User: The target is a non-specific lipid-transfer protein from the IRL clade.

Target sequence: MKTVAASLMLLLLLVSSSDYEAMLDCKAVTAYLTPCLTYLTGMVETPRAFCCKGARNIVFDASKSMENKKMACNCIKTLAYIVKPRPENAIDLSNKCRIHFPFKISPNIDCSR

Starting minibinder: MEDEELSPEYYAEIIDAFASMVSEGEASDELIEAMEKALKGIAEYLKENGKPELAEKVYKFYEFLKELSQ

The predicted pose of the binder on its target:
Amino acid sequence: MKTVAASLMLLLLLVSSSDYEAMLDCKAVTAYLTPCLTYLTGMVETPRAFCCKGARNIVFDASKSMENKKMACNCIKTLAYIVKPRPENAIDLSNKCRIHFPFKISPNIDCSR
Amino acid sequence: MEDEELSPEYYAEIIDAFASMVSEGEASDELIEAMEKALKGIAEYLKENGKPELAEKVYKFYEFLKELSQ
Repeated sequence: MKTVAASLMLLLLLVSSSDYEAMLDCKAVTAYLTPCLTYLTGMVETPRAFCCKGARNIVFDASKSMENKKMACNCIKTLAYIVKPRPENAIDLSNKCRIHFPFKISPNIDCSR
Repeated sequence: MEDEELSPEYYAEIIDAFASMVSEGEASDELIEAMEKALKGIAEYLKENGKPELAEKVYKFYEFLKELSQ
């Protein structure tokens, strides 16, 4: 019973509970936000398409569980401490990407909620 | 005369290319290390050529990649 179709179905089933939780870690969050760095730091005035795609991926994964949401929040807090983004660019990311990005990309974000 | 090598847009393009490779899972650990070294060298160049604020922005990307590679 070891076929490509069976393997794909097993992978799909695993994504619904454990793969989602395993896939959203700080390495994944960091990789998703990497294309946003030039915008967040003010090197450019508009986020690139890959930035907006990464932000959508974070929103999608964070919406799957409170655990993912808190994971994403804590990762973003750490990254914001390193990057020190311009506050207006961090806030305006949602507008520029036409998404509802629920995280303030700031070292002061409150992840208890 | 334009200082394209000292402009934020020039380095934003380089950083965006690196970022695209990282976000797509195309960058091996070996390539990420090379990116880190390049970013550090670029930051030092910019600092020595009168662009310390831009150098600092580039250095933040270096620190970001270091955090990613642990």

All structures and binding changes discussed here are predicted, not measured.

Should the binder substitution K57->R go into the affinity-maturation round?

Reply: No; it is predicted to undermine binding. In the parent, meaning the best design so far, K57 on helix 3 hydrogen-bonds to the backbone of target T41 and rests against target M43. With arginine, no reliable bound arrangement emerges. Its broader charged tip may fit poorly here, close to the target's positive R86.

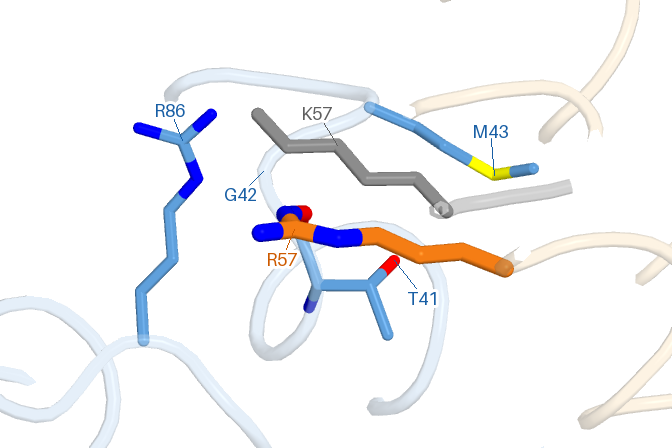
K57->R beside target T41, M43 and R86, with the old side chain gray, the new one orange and target residues blue. Here and below, any dashes link polar atoms that lie close in one sampled model; the discussion ignores those that don't recur across predictions.

User: Would the F61->L candidate bind the target less well than the parent?

Reply: Yes, it is expected to bind less well. Binder F61, on helix 3, covers target L37, T38 and M43, whereas the leucine candidate cannot be placed with confidence. Leucine is also hydrophobic, so this patch probably prefers the larger, flat surface of the ring.

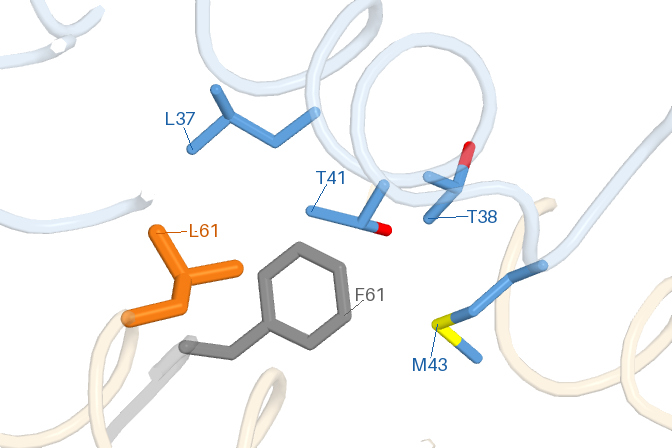
F61->L with target L37, T38, T41 and M43.

User: Estimate whether A12->V improves, impairs, or maintains binding.

Reply: It likely impairs binding, according to the prediction. Binder A12 on helix 1 tucks its methyl against target T38 and M43. The docking becomes uncertain with valine, whose branched side chain may crowd this close approach.

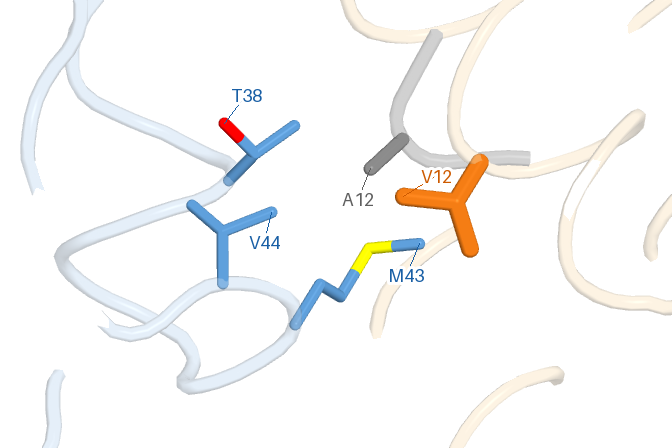
A12->V overlaid on the parent's pose, near target T38, M43 and V44.

User: Does K57->D together with K60->W weaken binding?

Reply: Yes, modelled binding weakens. These helix 3 lysines both hydrogen-bond to the target's backbone, K57 at target T41 and K60 at target V83. The candidate has no dependable placement. Neither replacement offers lysine's long, flexible hydrogen-bond donor, which could explain the loss, but their effects cannot be separated.

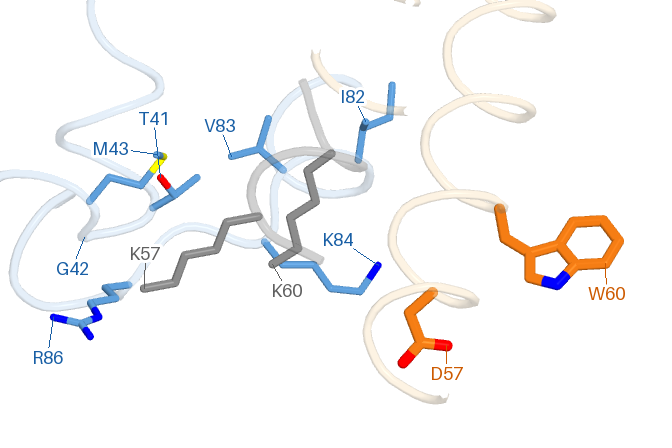
K57->D and K60->W overlaid on the parent's pose, near target T41, M43, V83 and K84.

User: If the D16->W candidate were made, would it lose grip on the target?

Reply: Yes, its grip is predicted to loosen. Binder D16, on helix 1, forms a hydrogen bond with target T38 and a salt bridge with target R48. Tryptophan leaves the binding geometry unresolved. A bulky, neutral ring cannot pair with arginine as a carboxylate does, and that probably contributes.

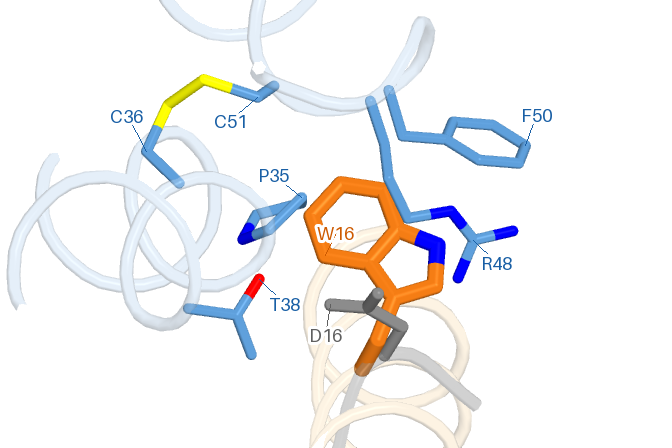
D16->W overlaid on the parent's pose, near target P35, T38, R48 and F50.

User: Can you tell me whether D16->E damages the interface?

Reply: Yes, predicted binding suffers. Glutamate keeps the negative charge, yet the candidate finds no convincing fit. Its extra methylene may push the carboxylate past the spot where it can engage both target T38 and R48. Together with the tryptophan result, this suggests that length matters as well as charge.

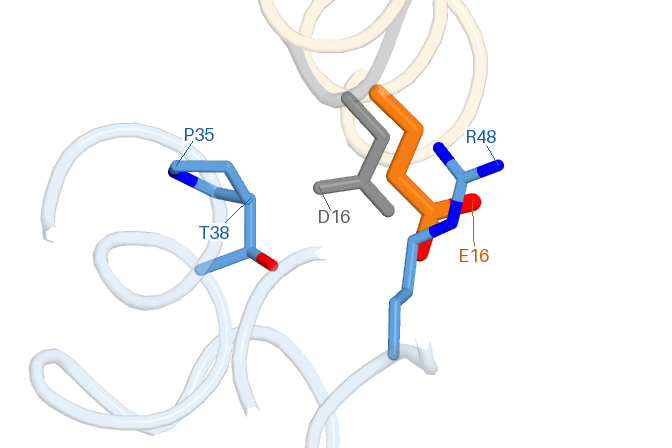
D16->E overlaid on the parent's pose, near target P35, T38 and R48.

User: Should L68->F go into the affinity-maturation round?

Reply: No; it seems to undermine binding in the prediction. Binder L68, near the end of helix 3, lies against target K27 and T30. Where the phenylalanine candidate sits is unclear. A larger, rigid ring may not settle against those side chains as leucine does.

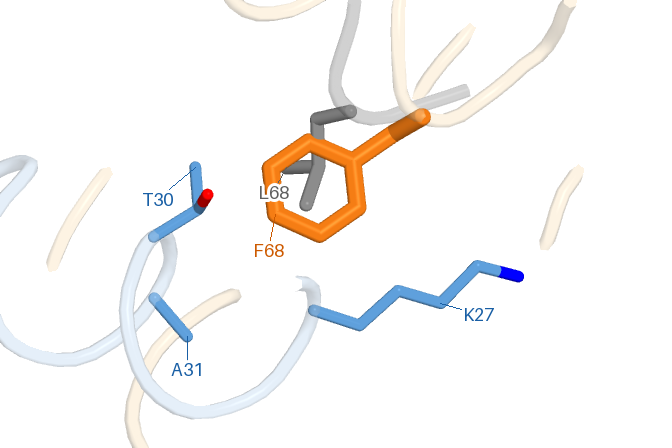
L68->F with target K27, T30 and A31.

User: Would the L68->K candidate bind less well than the parent?

Reply: Yes, computed binding is weaker, and no trustworthy complex emerges. Lysine would bring a positive charge near target K27 while giving up leucine's branched, nonpolar surface. Both substitutions here suggest a preference for a medium-sized hydrophobic side chain. The starting design remains the parent.

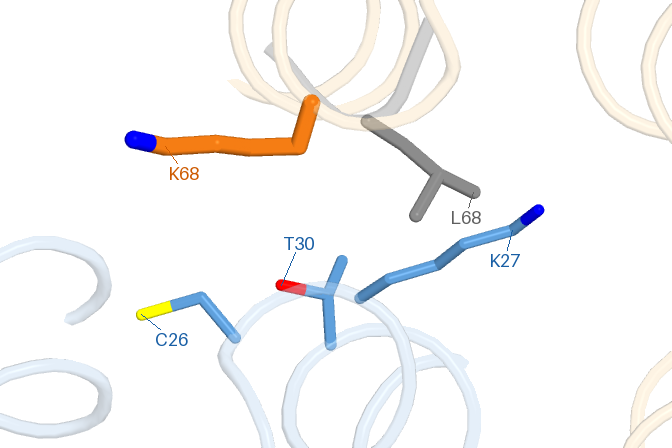
L68->K with target C26, K27 and T30.

User: Estimate whether K60->R improves, impairs, or maintains binding.

Reply: It is predicted to improve binding. Binder K60 touches target V83 and hydrogen-bonds to its backbone; R60 makes both kinds of contact with target K84 instead. Arginine's longer reach and multiple donors probably suit the backbone carbonyls where this target helix turns into a loop. K60->R is carried forward.

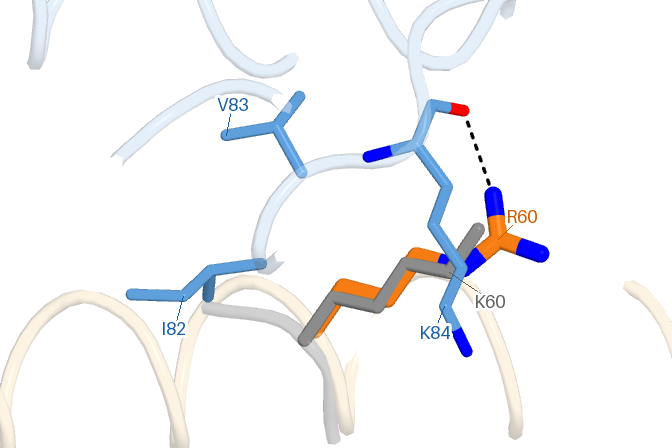
K60->R with target I82, V83 and K84.

User: Does A19->Q weaken binding?

Reply: Yes, modelled binding drops sharply. Binder A19 on helix 1 nestles against target T34 and P35, and with glutamine the binder has no well-defined seat. There is probably too little room for a long polar side chain, so alanine stays.

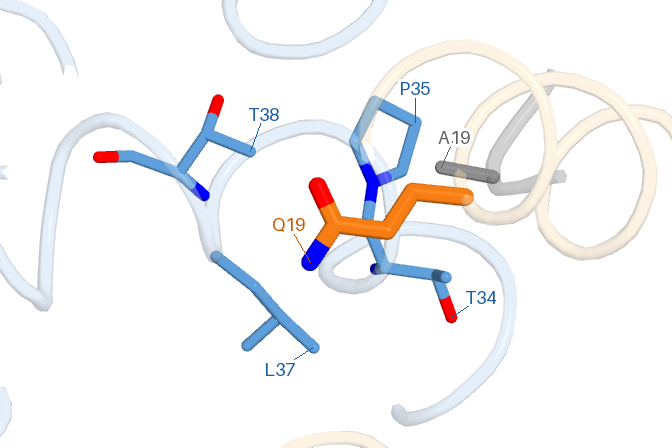
A19->Q overlaid on the parent's pose, near target T34, P35, L37 and T38.

User: If the E63->A candidate were made, would it lose grip on the target?

Reply: No, its grip is expected to tighten. Binder position 63, on helix 3, only grazes target I82 with either side chain, so the contacts do not explain the gain. Alanine's strong tendency to form helices is one possible reason. E63->A joins the parent.

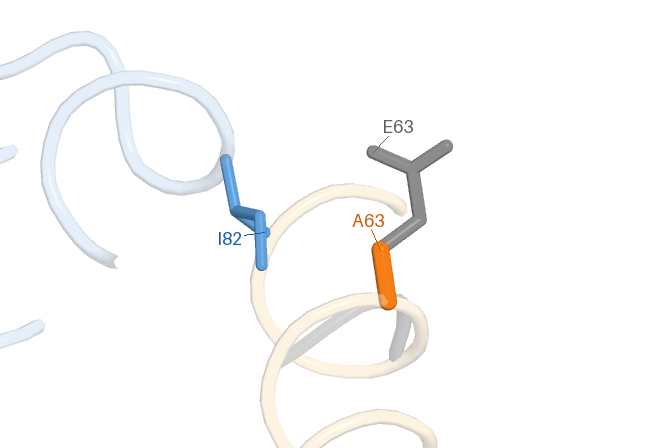
E63->A with target I82.

User: Can you tell me whether F64->T damages the interface?

Reply: Yes, predicted binding suffers badly. Binder F64 on helix 3 spreads across target T30, T34, L37, L79 and V83. The threonine candidate cannot be positioned reliably, perhaps because this parent depends on the ring's broad coverage. The substitution is set aside.

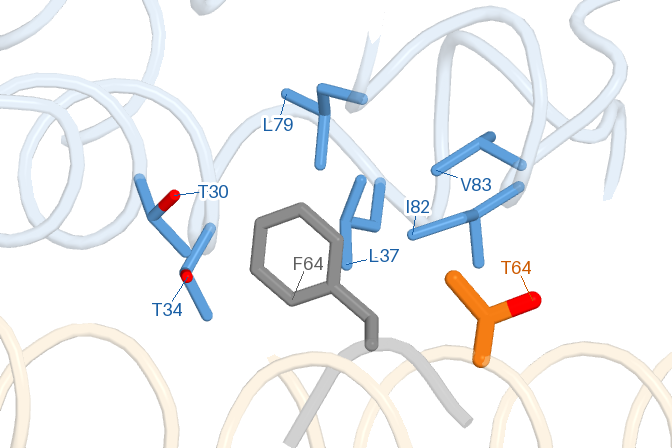
F64->T with target T30, T34, L37, L79 and V83.

User: Should S20->E go into the affinity-maturation round?

Reply: Yes; it is predicted to boost binding. On binder helix 1, both S20 and E20 lean on target F50, and the longer glutamate may offer that ring more surface. No salt bridge to the target appears for E20. Elsewhere, binder P8 regains the contact with target M43 that it has in the starting design, hinting at a small shift in seating. S20->E is kept.

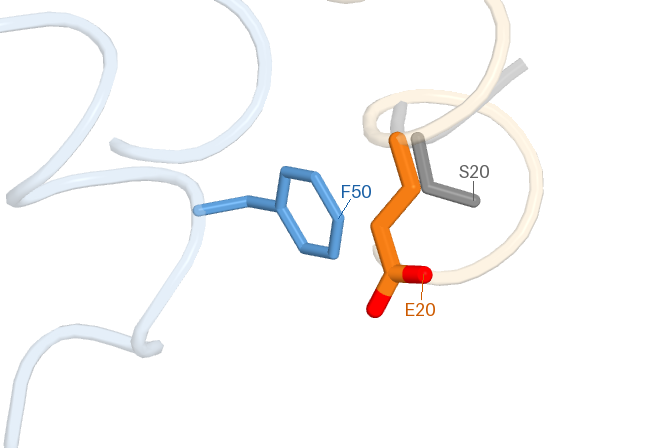
S20->E with target F50.

User: Would the R60->K candidate bind less well than the parent?

Reply: Yes, it is expected to bind far less well. In this parent, R60 contacts both target V83 and K84 and hydrogen-bonds to the backbone of each. Lysine keeps only the interactions with V83. This supports the idea that arginine's forked tip spans this stretch better, and R60 stays.

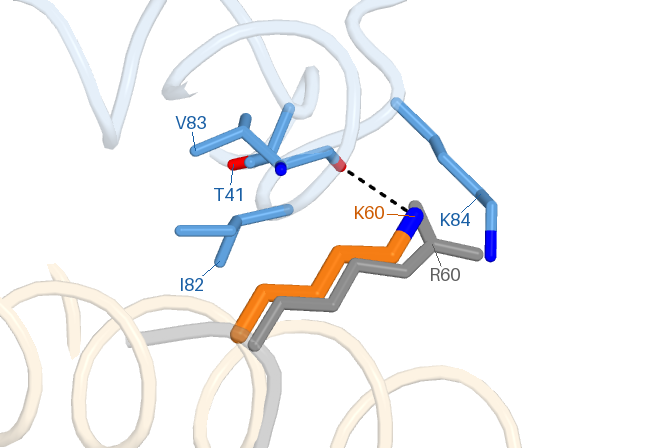
R60->K with target T41, I82, V83 and K84.

User: Estimate whether A19->V improves, impairs, or maintains binding.

Reply: It is predicted to impair binding severely. The fit of binder A19 against target T34 and P35 gives way to an uncertain placement. Valine is nonpolar, so the problem it shares with glutamine is probably bulk.

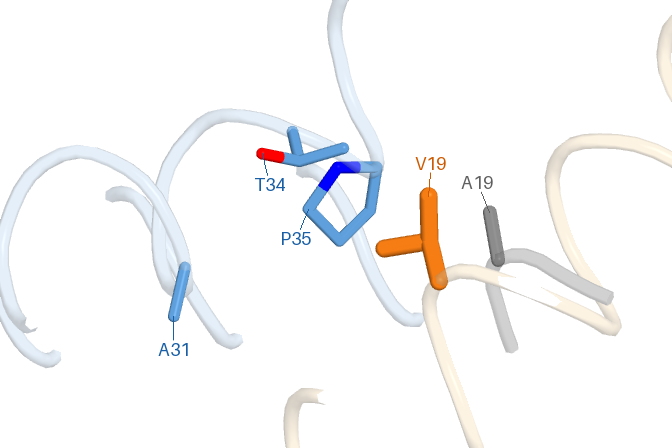
A19->V with target A31, T34 and P35.

User: Does E56->R weaken binding?

Reply: Yes, computed binding is much weaker. Binder E56 on helix 3 only brushes target K84, and R56 makes no consistent contact. The larger losses lie elsewhere: binder R60 gives up its hydrogen bonds to the backbone of target V83 and K84, and binder E24 loses its salt bridge to target K53. Reversing the charge near binder R60 and target K84 may create repulsion that shifts the whole binder. E56 stays.

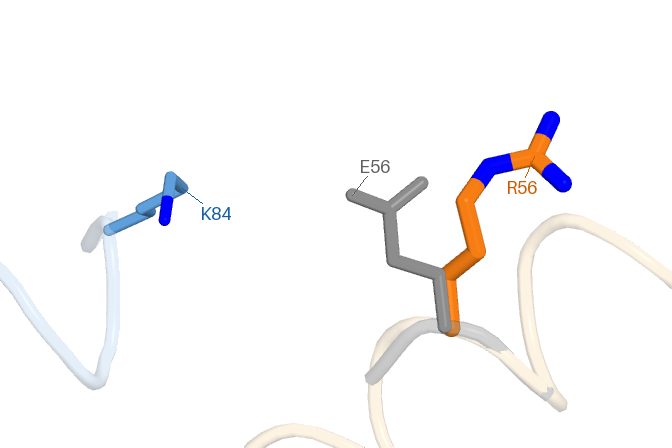
E56->R with target K84.

User: If F64->T were made in the current parent, would it lose grip on the target?

Reply: No, here its grip is predicted to tighten. Binder T64 still meets target L37 and L79, but lacks the ring's contacts with target T30, T34 and V83. Binder V22 also loses touch with target T34, so the contacts do not account for the gain.

This parent differs from the one in which F64->T fares so badly only by S20->E. Perhaps E20 steadies helix 1 enough for helix 3 to settle with a smaller side chain. F64->T is now carried forward.

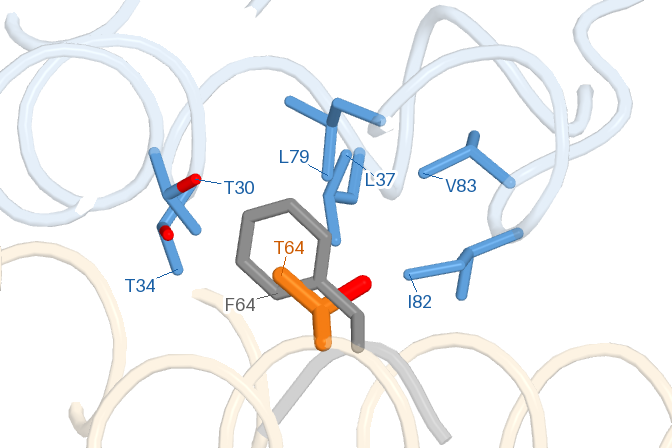
F64->T with target T30, T34, L37, L79 and V83.

User: Can you tell me whether A19->G damages the interface?

Reply: Yes, modelled binding suffers greatly, and the bound arrangement is in doubt. Glycine removes the methyl that meets target T34 and P35, and it tends to loosen helices. With glutamine and valine also disfavored, this spot seems to need a small side chain that still fills the gap. A19 stays.

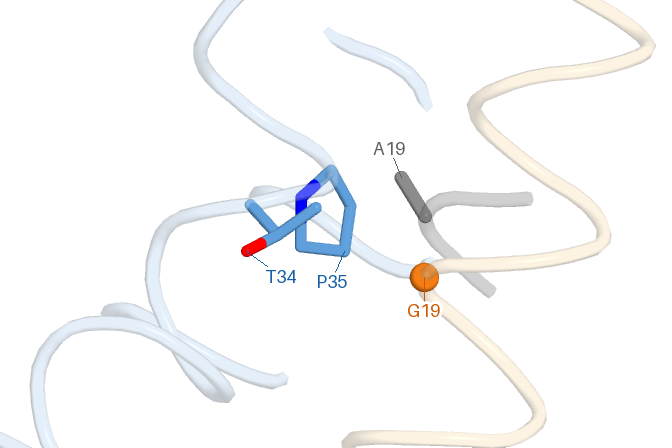
A19->G with target T34 and P35.

User: Should P8->T together with E67->L go into the affinity-maturation round?

Reply: Yes; the pair is predicted to boost binding. On binder helix 1, T8 sits against target M43, which P8 only skims in this parent. On helix 3, L67 keeps the contact that E67 makes with target I82, now matching one hydrophobic side chain with another. Binder A12 meanwhile loses contact with target T38. Either substitution could be responsible for the gain, and both are kept.

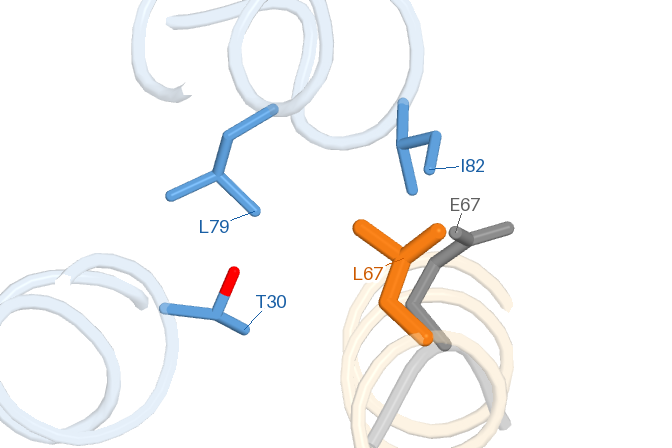
E67->L with target T30, L79 and I82.

User: Which design comes out best overall?

Reply: The best carries P8->T, S20->E, K60->R, E63->A, F64->T and E67->L. It is predicted to bind far better than the starting design, and its interface is modelled with confidence.

Final sequence: MEDEELSTEYYAEIIDAFAEMVSEGEASDELIEAMEKALKGIAEYLKENGKPELAEKVYRFYATLKLLSQ

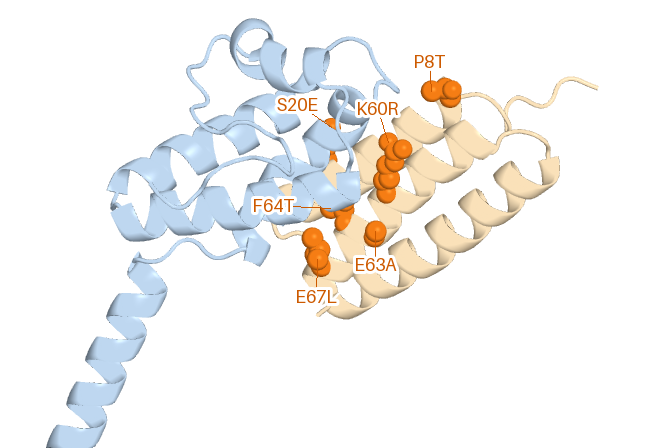
The final complex, with the target pale blue, the binder pale orange and side chains that differ from the start as orange spheres.

User: What does this target want from a binder?

Reply: The predictions favor two helices covering a largely nonpolar surface, with well-placed polar contacts around it. On binder helix 1, they favor alanine where the approach is close: A12 against target M43, and especially A19 against target T34 and P35. The short, acidic D16 links target T38 and R48, binder E20 lies on target F50, and binder E24 pairs with target K53. Binder I15 also covers target T38 and M43, though no candidate tests it.

On binder helix 3, they favor long hydrogen-bond donors aimed at the target's backbone: lysine at 57 for target T41, and arginine at 60 for target V83 and K84. They also favor an aromatic F61 over target L37, and leucine at 68 beside target K27 and T30. Alanine is preferred to glutamate at 63. Binder T8 and L67 are supported only as a pair, and T64 only once E20 is present.

The predictions argue against adding bulk at binder position 12, moving away from alanine at 19, lengthening the acid at 16 or swapping it for a ring, trading F61 for leucine, and putting a ring or a positive charge at 68. They also disfavor treating lysine and arginine as interchangeable at 57 and 60, or reversing the charge of binder E56, even though it scarcely meets the target.